# Nanobody swaps against Fowlpox virus Holliday junction resolvase

Target, Fowlpox virus Holliday junction resolvase: MIICSVDIGIKNPAYAIFNYDNTSNTIKLIAIEKSDWTKNWERSVARDLTRYNPDVVILEKQGFKSPNSKIIYFIKGFFYNSNTKVIVRNPTFKGGSYRNRKKQSIDVFIQKISEYTDYKNDILNKYTKLDDIADSFNLGLSYMESLLKKCKISKD

Starting nanobody binder, numbered sequentially rather than by an antibody scheme: EVQLVESGGGLVQPGRSLTLSCAASGFTVEDNFTGWYRQAPGKQRELVAAIVDQSIYYADSVKGRFTISRDNAKNSIYLQMNSLRPEDTALYYCAAQVFELDETYWGQGTQVTVSS

Predicted structure:
Amino acid sequence: MIICSVDIGIKNPAYAIFNYDNTSNTIKLIAIEKSDWTKNWERSVARDLTRYNPDVVILEKQGFKSPNSKIIYFIKGFFYNSNTKVIVRNPTFKGGSYRNRKKQSIDVFIQKISEYTDYKNDILNKYTKLDDIADSFNLGLSYMESLLKKCKISKD
Amino acid sequence: EVQLVESGGGLVQPGRSLTLSCAASGFTVEDNFTGWYRQAPGKQRELVAAIVDQSIYYADSVKGRFTISRDNAKNSIYLQMNSLRPEDTALYYCAAQVFELDETYWGQGTQVTVSS
Repeated sequence: MIICSVDIGIKNPAYAIFNYDNTSNTIKLIAIEKSDWTKNWERSVARDLTRYNPDVVILEKQGFKSPNSKIIYFIKGFFYNSNTKVIVRNPTFKGGSYRNRKKQSIDVFIQKISEYTDYKNDILNKYTKLDDIADSFNLGLSYMESLLKKCKISKD
Repeated sequence: EVQLVESGGGLVQPGRSLTLSCAASGFTVEDNFTGWYRQAPGKQRELVAAIVDQSIYYADSVKGRFTISRDNAKNSIYLQMNSLRPEDTALYYCAAQVFELDETYWGQGTQVTVSS
């Protein structure tokens, strides 16, 4: 199952592509990428989110007046009649200040990424602004960890 | 205005030590991601060490030899470089991701040369 988790933004969007193998219950990070949606954003969103043919697209819930809400509605509409499911989740990190949530996101990303890829150094060298890719990684990982818990319970 | 000013580079013999310093202004190092990058001629830039919150990252090539630290009172970060090797020769940059500004900022770099 191919999962695409998205950190939505116009200037600094990012997405993480995971393979969740439900036969072995393993998670692999296939790709993590930054993009730019400042130009023709509907076309750019569609291009980026279809590139890996995901089974699931994971989005973070936004406030009602968030400038990102238009992008969420576009993504939902774009995939409405497709085989790709769009899932909106609560924020991965709650509480504290904005700065504290960003620090926590990067901290968790750096600590955990080696469990899912052999390319940690390449990723950390390529992307000097880490918060966007960290947010996309943690959103996707949180979803898949919830799947692993449900699978463990259902086997019993 | 965000500024990062590195100091402490120089020419040293293999096996010796250096301490790099980075003084920050316009943001608080404690509240942001900060670290050291290096770039040798003809090579890609490499993240050497970073500190965010209470967690520290080291590149495999420097682990056990280099130590990053943060002084919140002086708003500064440091890189203690021990057991220096010729392969550590590079231009070393202090960098910060300032979350509220949604940008990464760089110093001008300080040269470290490890040579007999």

All structures and binding effects described here are computed predictions, not laboratory measurements.

## Design 1

Do you think swapping Asn32 to Tyr, Tyr57 to Trp and Gln97 to Met pushes affinity up or down from the starting nanobody, our reference? Binder Asn32 grazes target Lys103. Binder Tyr57 lies against target Ile110, Lys120 and Leu124 and hydrogen-bonds to Asn121, while binder Gln97 hydrogen-bonds to target Leu130 and Asp131.

Prediction: Neither direction, it seems, so the reference stays. Tyr32 gains a hydrogen bond to target Arg99, while Trp57 and Met97 keep some packing but lose their hydrogen bonds. Gains and losses may cancel.

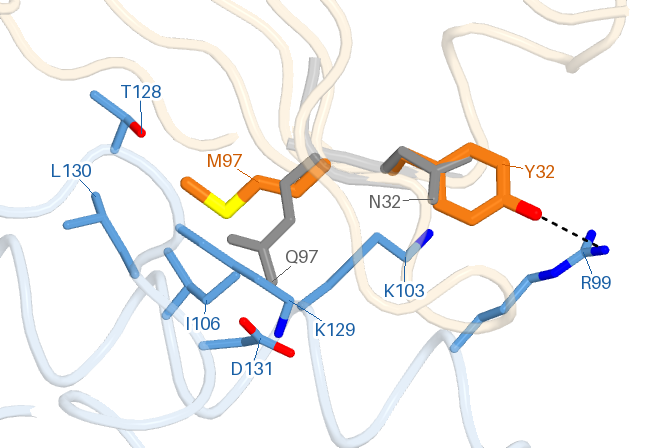
Gln97 to Met and Asn32 to Tyr (old side chains gray, new orange), with target Arg99, Lys129 and Leu130 (blue). The close-ups each come from a single predicted structure, whose polar contacts are dashed; the text goes by what most predictions agree on, which may be fewer bonds.

## Design 2

Is binding impaired by Val52 to Glu, Gln97 to Arg and Glu100 to Trp? Binder Val52 touches target Lys103, Ile106 and Asp107, binder Gln97 sits against target Lys129, and binder Glu100 forms a salt bridge with target Arg99.

Prediction: Yes, severely impaired. No reliable pose emerges. Plausibly, the swaps bring like charges together while removing a salt bridge.

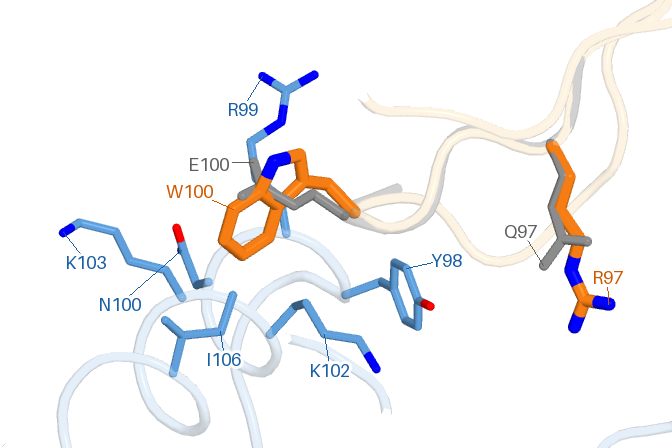
Glu100 to Trp and Gln97 to Arg, old binder overlaid on the new pose, with target Tyr98, Arg99 and Lys103.

## Design 3

Would Asp31 to Tyr and Gln97 to Met make the binder better? Binder Asp31 forms a salt bridge with target Arg99, and binder Gln97 hydrogen-bonds to the target backbone at Leu130 and Asp131.

Prediction: Probably not; it looks worse. Both new side chains touch the target, but those polar bonds disappear. Met97 is tolerated in design 1, so suspicion falls on Tyr31, although the companion swaps there may have compensated.

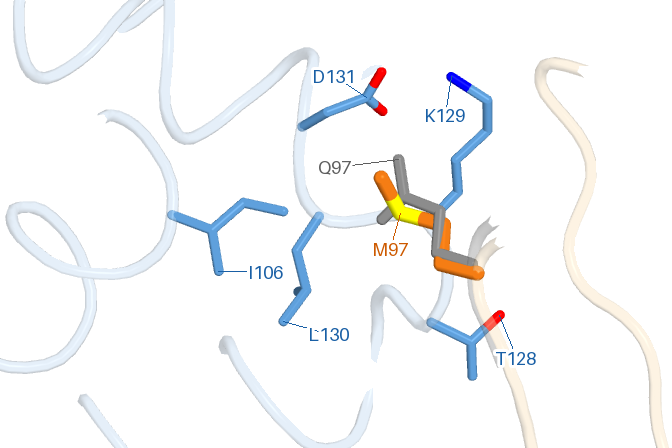
Gln97 to Met, with target Ile106, Lys129 and Asp131.

## Design 4

Would Asn32 to Ile and Phe99 to Asp tighten or loosen the grip on the target? Binder Asn32 makes little contact, whereas binder Phe99 nestles against target Lys102, Lys103 and Ile106.

Prediction: Loosen it greatly. The binder has no dependable placement. Nearby lysines might seem to invite an acid, but their hydrocarbon stems and target Ile106 probably suit a nonpolar ring better. Ile32 may also contribute.

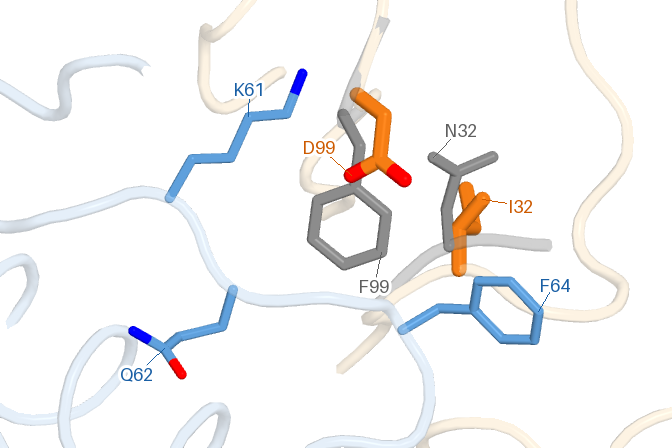
Phe99 to Asp and Asn32 to Ile, old binder overlaid on the new pose, with target Lys61, Gln62 and Phe64.

## Design 5

Relative to the reference, would Tyr57 to Gln and Gln97 to His raise or lower binding? Binder Tyr57 covers target Ile110, Lys120 and Leu124, and binder Gln97 hydrogen-bonds to target Leu130 and Asp131.

Prediction: Lower it sharply, most likely. The pose is too uncertain to read. Glutamine lacks the ring's broad packing surface, and histidine may miss the backbone bonds.

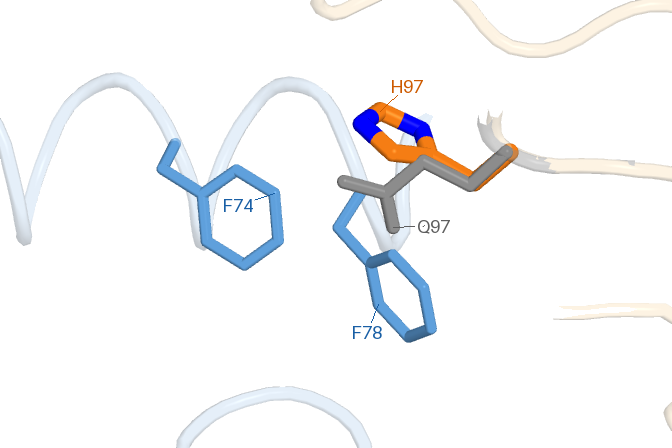
Gln97 to His, old binder overlaid on the new pose, with target Phe74 and Phe78.

## Design 6

How would you characterise the impact of Asn32 to Trp, Asp53 to Gly and Phe99 to Pro on the bound state? All three original residues meet target Lys103, Asn32 only faintly, and binder Asp53 lies near the like-charged target Asp107.

Prediction: The bound state is strongly destabilised, with no trustworthy pose. Proline removes the aromatic ring and may distort the binder's CDR3 loop, but the swaps cannot be judged separately.

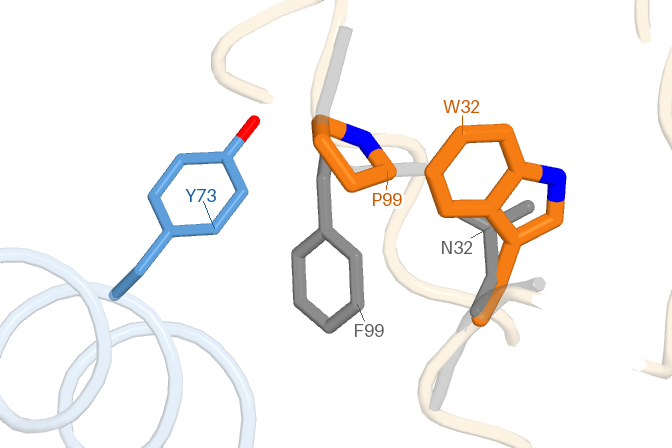
Phe99 to Pro and Asn32 to Trp, old binder overlaid on the new pose, with target Tyr73.

## Design 7

In your opinion, do Phe99 to Tyr and Thr104 to Ser push affinity up or down? Binder Phe99 rests on target Lys102, Lys103 and Ile106, while binder Thr104 brushes target Thr128 and Lys129.

Prediction: Down, a long way. Although both swaps are conservative, no convincing complex forms. Perhaps the site cannot accommodate tyrosine's hydroxyl, though Ser104 cannot be cleared.

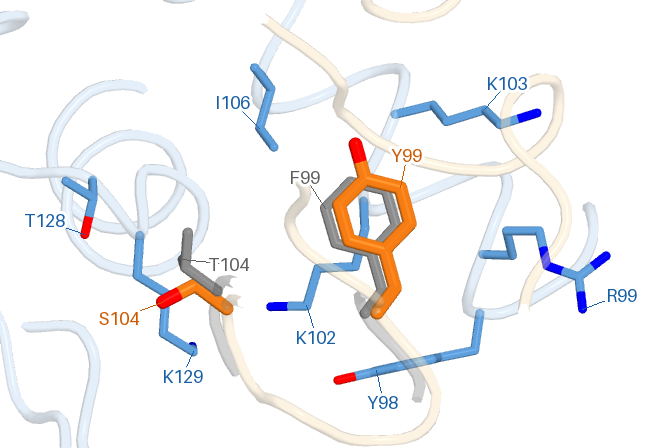
Phe99 to Tyr and Thr104 to Ser, with target Lys102, Lys103, Ile106 and Lys129.

## Design 8

Is binding impaired by Phe33 to Ile, Phe99 to Lys and Thr104 to His? Both binder phenylalanines touch target Ile106, Phe33 also reaches target Leu130, and binder Thr104 skims target Lys129.

Prediction: Yes, heavily impaired. The binder's position is unresolved. Losing both rings probably strips away nonpolar packing, and Lys99 would face a positively charged stretch of target.

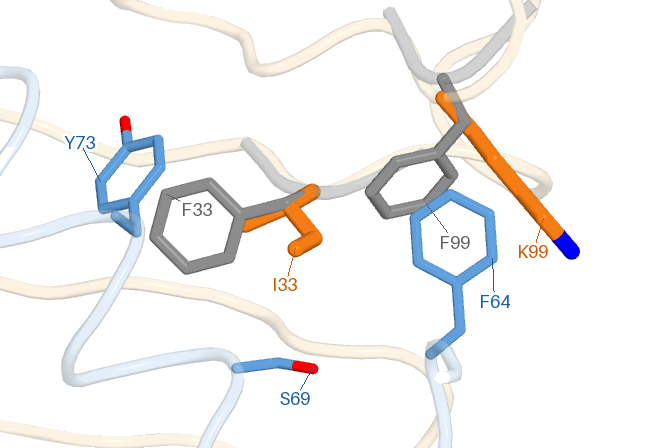
Phe99 to Lys and Phe33 to Ile, old binder overlaid on the new pose, with target Phe64, Ser69 and Tyr73.

## Design 9

Would Asp53 to Gly and Thr104 to Val make the binder better? Binder Asp53 touches target Lys103 close to Asp107, and binder Thr104 only just reaches the target loop at Thr128 and Lys129.

Prediction: Probably, yes, and this becomes the reference. Gly53 makes little contact, but binder Gln54 and Ser55 gain backbone hydrogen bonds to target Asp107, and Val104 settles against target Lys129. Removing an acid may relieve repulsion and let the CDR2 loop approach, though the valine could matter too.

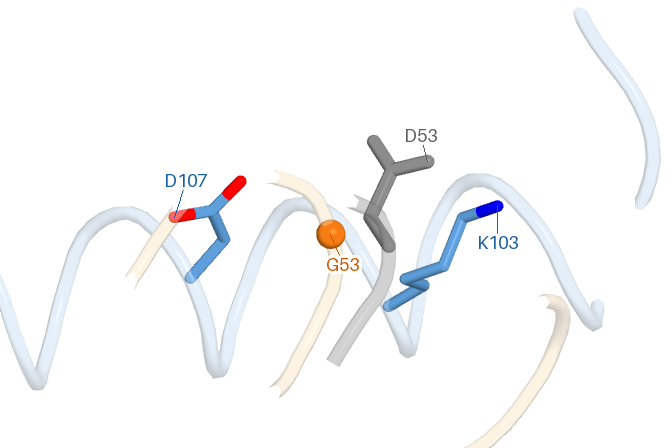
Asp53 to Gly, with target Lys103 and Asp107.

## Design 10

Would Gln97 to Glu and Asp102 to Asn tighten or loosen the grip? Binder Gln97 hydrogen-bonds to target Leu130 and Asp131. Binder Asp102 forms a salt bridge with target Lys129 but lies near the acidic Asp131.

Prediction: Tighten it, and both swaps join the reference. Glu97 takes over the salt bridge to target Lys129 and bonds to the backbone of Leu130 and Asp131, while Asn102 hydrogen-bonds to that same lysine. The charge seems better placed at binder position 97, even with target Asp131 still nearby.

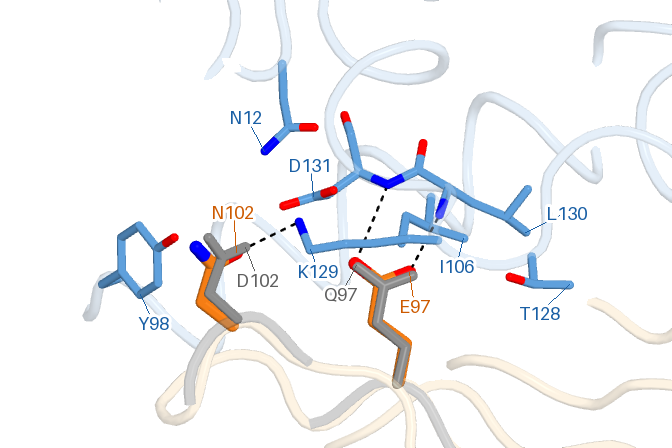
Gln97 to Glu and Asp102 to Asn, with target Lys129, Leu130 and Asp131.

## Design 11

Relative to the reference, would Ser55 to Ala and Phe99 to Leu raise or lower binding? Binder Ser55 hydrogen-bonds to target Asp107, and binder Phe99 contacts target Arg99, Lys102, Lys103 and Ile106.

Prediction: Neither; binding is likely about the same, and the reference stands. Ala55 keeps its backbone bond and lies against target Asp107, Ile110 and Gln111. Leu99 loses target Ile106 but adds a backbone bond to Arg99, whose salt bridge with binder Asp31 disappears. Leucine may be large and nonpolar enough to stand in for the ring.

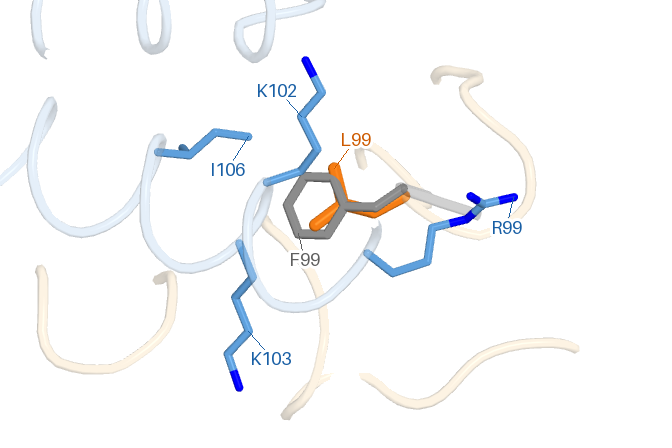
Phe99 to Leu, with target Arg99, Lys102, Lys103 and Ile106.

## Design 12

How do Thr34 to Met, Tyr57 to Phe and Glu100 to Asp affect the bound state? Binder Thr34 has no persistent contact, Tyr57 lies on target Lys120 and Leu124 and hydrogen-bonds to Asn121, and binder Glu100 pairs with target Arg99.

Prediction: The bound state is stabilised, and all three swaps enter the reference. Phe57 keeps the packing without the hydrogen bond, Asp100 keeps the salt bridge, and Met34 stays off the interface. Binder Val52 gains contact with target Asp107 and Ile110, suggesting a subtle reseating, but the swapped residues' contacts do not explain the gain.

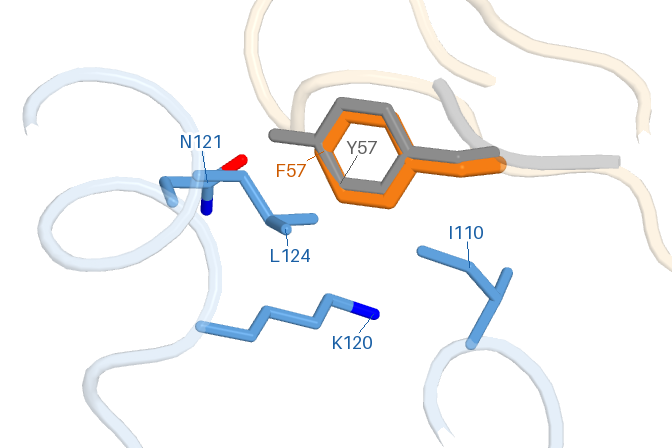
Tyr57 to Phe, with target Lys120, Asn121 and Leu124.

## Design 13

Do you expect Gln54 to Thr, Phe57 to Tyr and Leu101 to Gln to push affinity up or down? Binder Gln54 bonds through its backbone to target Asp107, Phe57 rests on target Lys120 and Leu124, and binder Leu101 makes no lasting contact.

Prediction: Far down, with no reliable pose. Earlier references accommodate Tyr57, so Thr54 or Gln101 may be disturbing loop shape, but the contacts cannot settle this.

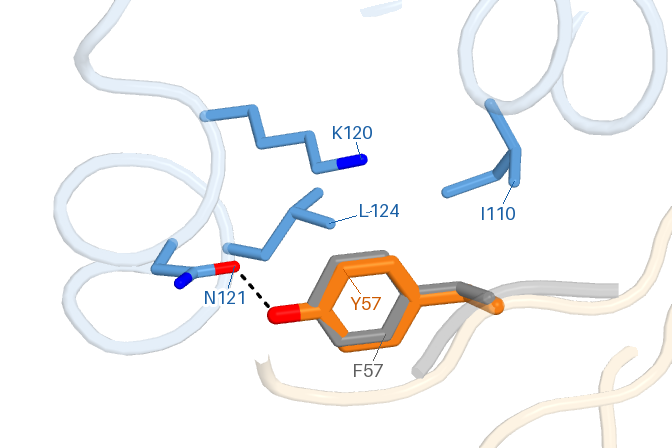
Phe57 to Tyr, with target Ile110, Lys120, Asn121 and Leu124.

## Design 14

Is binding impaired by Asp31 to Tyr and Phe99 to Val? Binder Asp31 pairs with target Arg99, and binder Phe99 spans target Arg99, Lys102, Lys103 and Ile106.

Prediction: Yes, greatly impaired. Tyr31 loses the salt bridge and merely grazes target Lys103, while Val99 falls short of target Ile106. Binder Glu97 also loses its bridge to target Lys129. New salt bridges elsewhere apparently cannot offset the missing acid and smaller side chain.

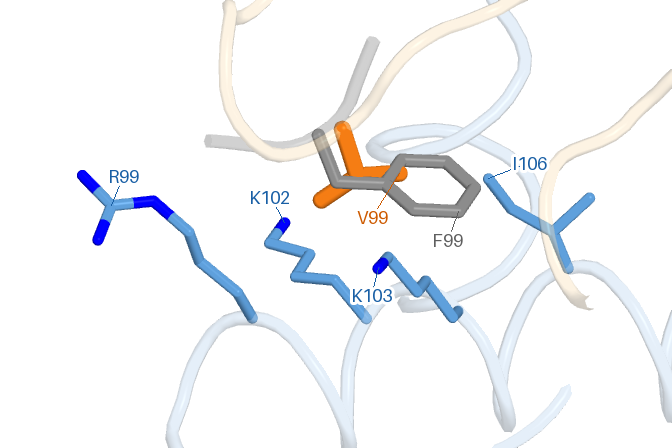
Phe99 to Val, with target Arg99, Lys102, Lys103 and Ile106.

## Design 15

Would Asp31 to Glu and Val52 to Asn make the binder better? Binder Asp31 forms a salt bridge with target Arg99, and Val52 fits against target Ile106, Asp107 and Ile110.

Prediction: Probably not; it looks worse. Glu31 preserves the bridge. Asn52 bonds to the backbone of target Lys103 and still touches Ile106, but loses Asp107 and Ile110. A polar amide beside the isoleucines seems the likelier cost.

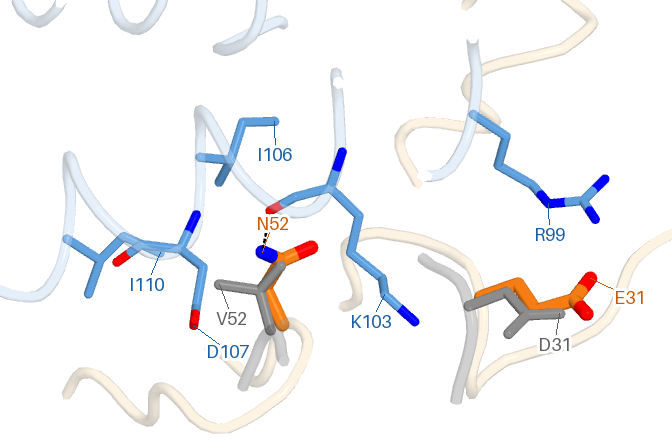
Val52 to Asn and Asp31 to Glu, with target Arg99, Lys103, Ile106 and Ile110.

## Design 16

Would Ile56 to Val and Asp100 to Ala tighten or loosen the grip? Binder Ile56 lightly brushes target Ile110, and binder Asp100 forms a salt bridge with target Arg99.

Prediction: Loosen it. Val56 remains peripheral. Ala100 still touches target Arg99 but cannot pair with its charge, and binder Asp31 loses its bridge too. Leaving that arginine without these partners is the probable cause.

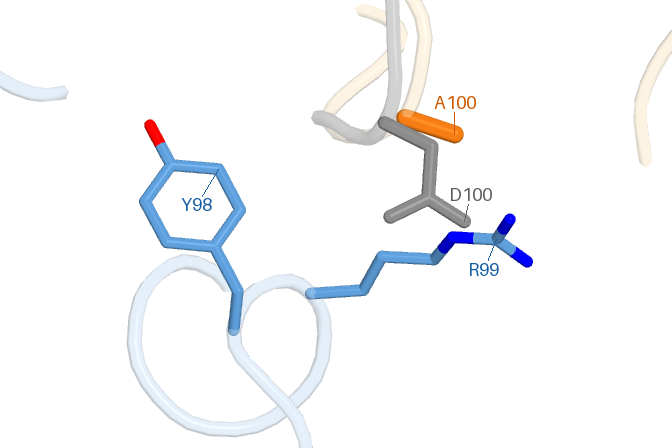
Asp100 to Ala, with target Tyr98 and Arg99.

## What this target wants

The best overall is design 12, predicted to bind far better than the start. It carries Thr34 to Met, Asp53 to Gly, Tyr57 to Phe, Gln97 to Glu, Glu100 to Asp, Asp102 to Asn and Thr104 to Val.

Final sequence: EVQLVESGGGLVQPGRSLTLSCAASGFTVEDNFMGWYRQAPGKQRELVAAIVGQSIFYADSVKGRFTISRDNAKNSIYLQMNSLRPEDTALYYCAAEVFDLNEVYWGQGTQVTVSS

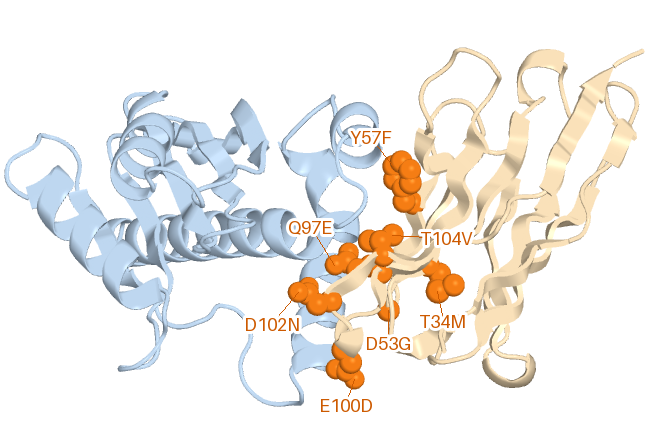
The whole final complex, target pale blue and binder pale orange, with side chains that differ from the start as orange spheres.

The predictions favor a nonpolar centre, with binder Phe33, Val52 and Phe99 around target Ile106, and an aromatic ring at binder position 57 against target Lys120 and Leu124. Binder position 99 looks especially demanding: only the leucine design holds level, while those carrying Asp, Pro, Tyr, Lys or Val fare far worse.

Around that centre, they favor acids at binder positions 31 and 100 for target Arg99, and binder Glu97, Asn102 and Val104 around target Lys129, with the glutamate also bonding to the adjoining backbone. Glycine at binder position 53 appears to help its neighbours bond to target Asp107.

They disfavor acids facing target Asp107, polar or charged side chains in the nonpolar centre, and loss of the acids beside target Arg99. Because every design combines swaps, each single-position preference remains an inference.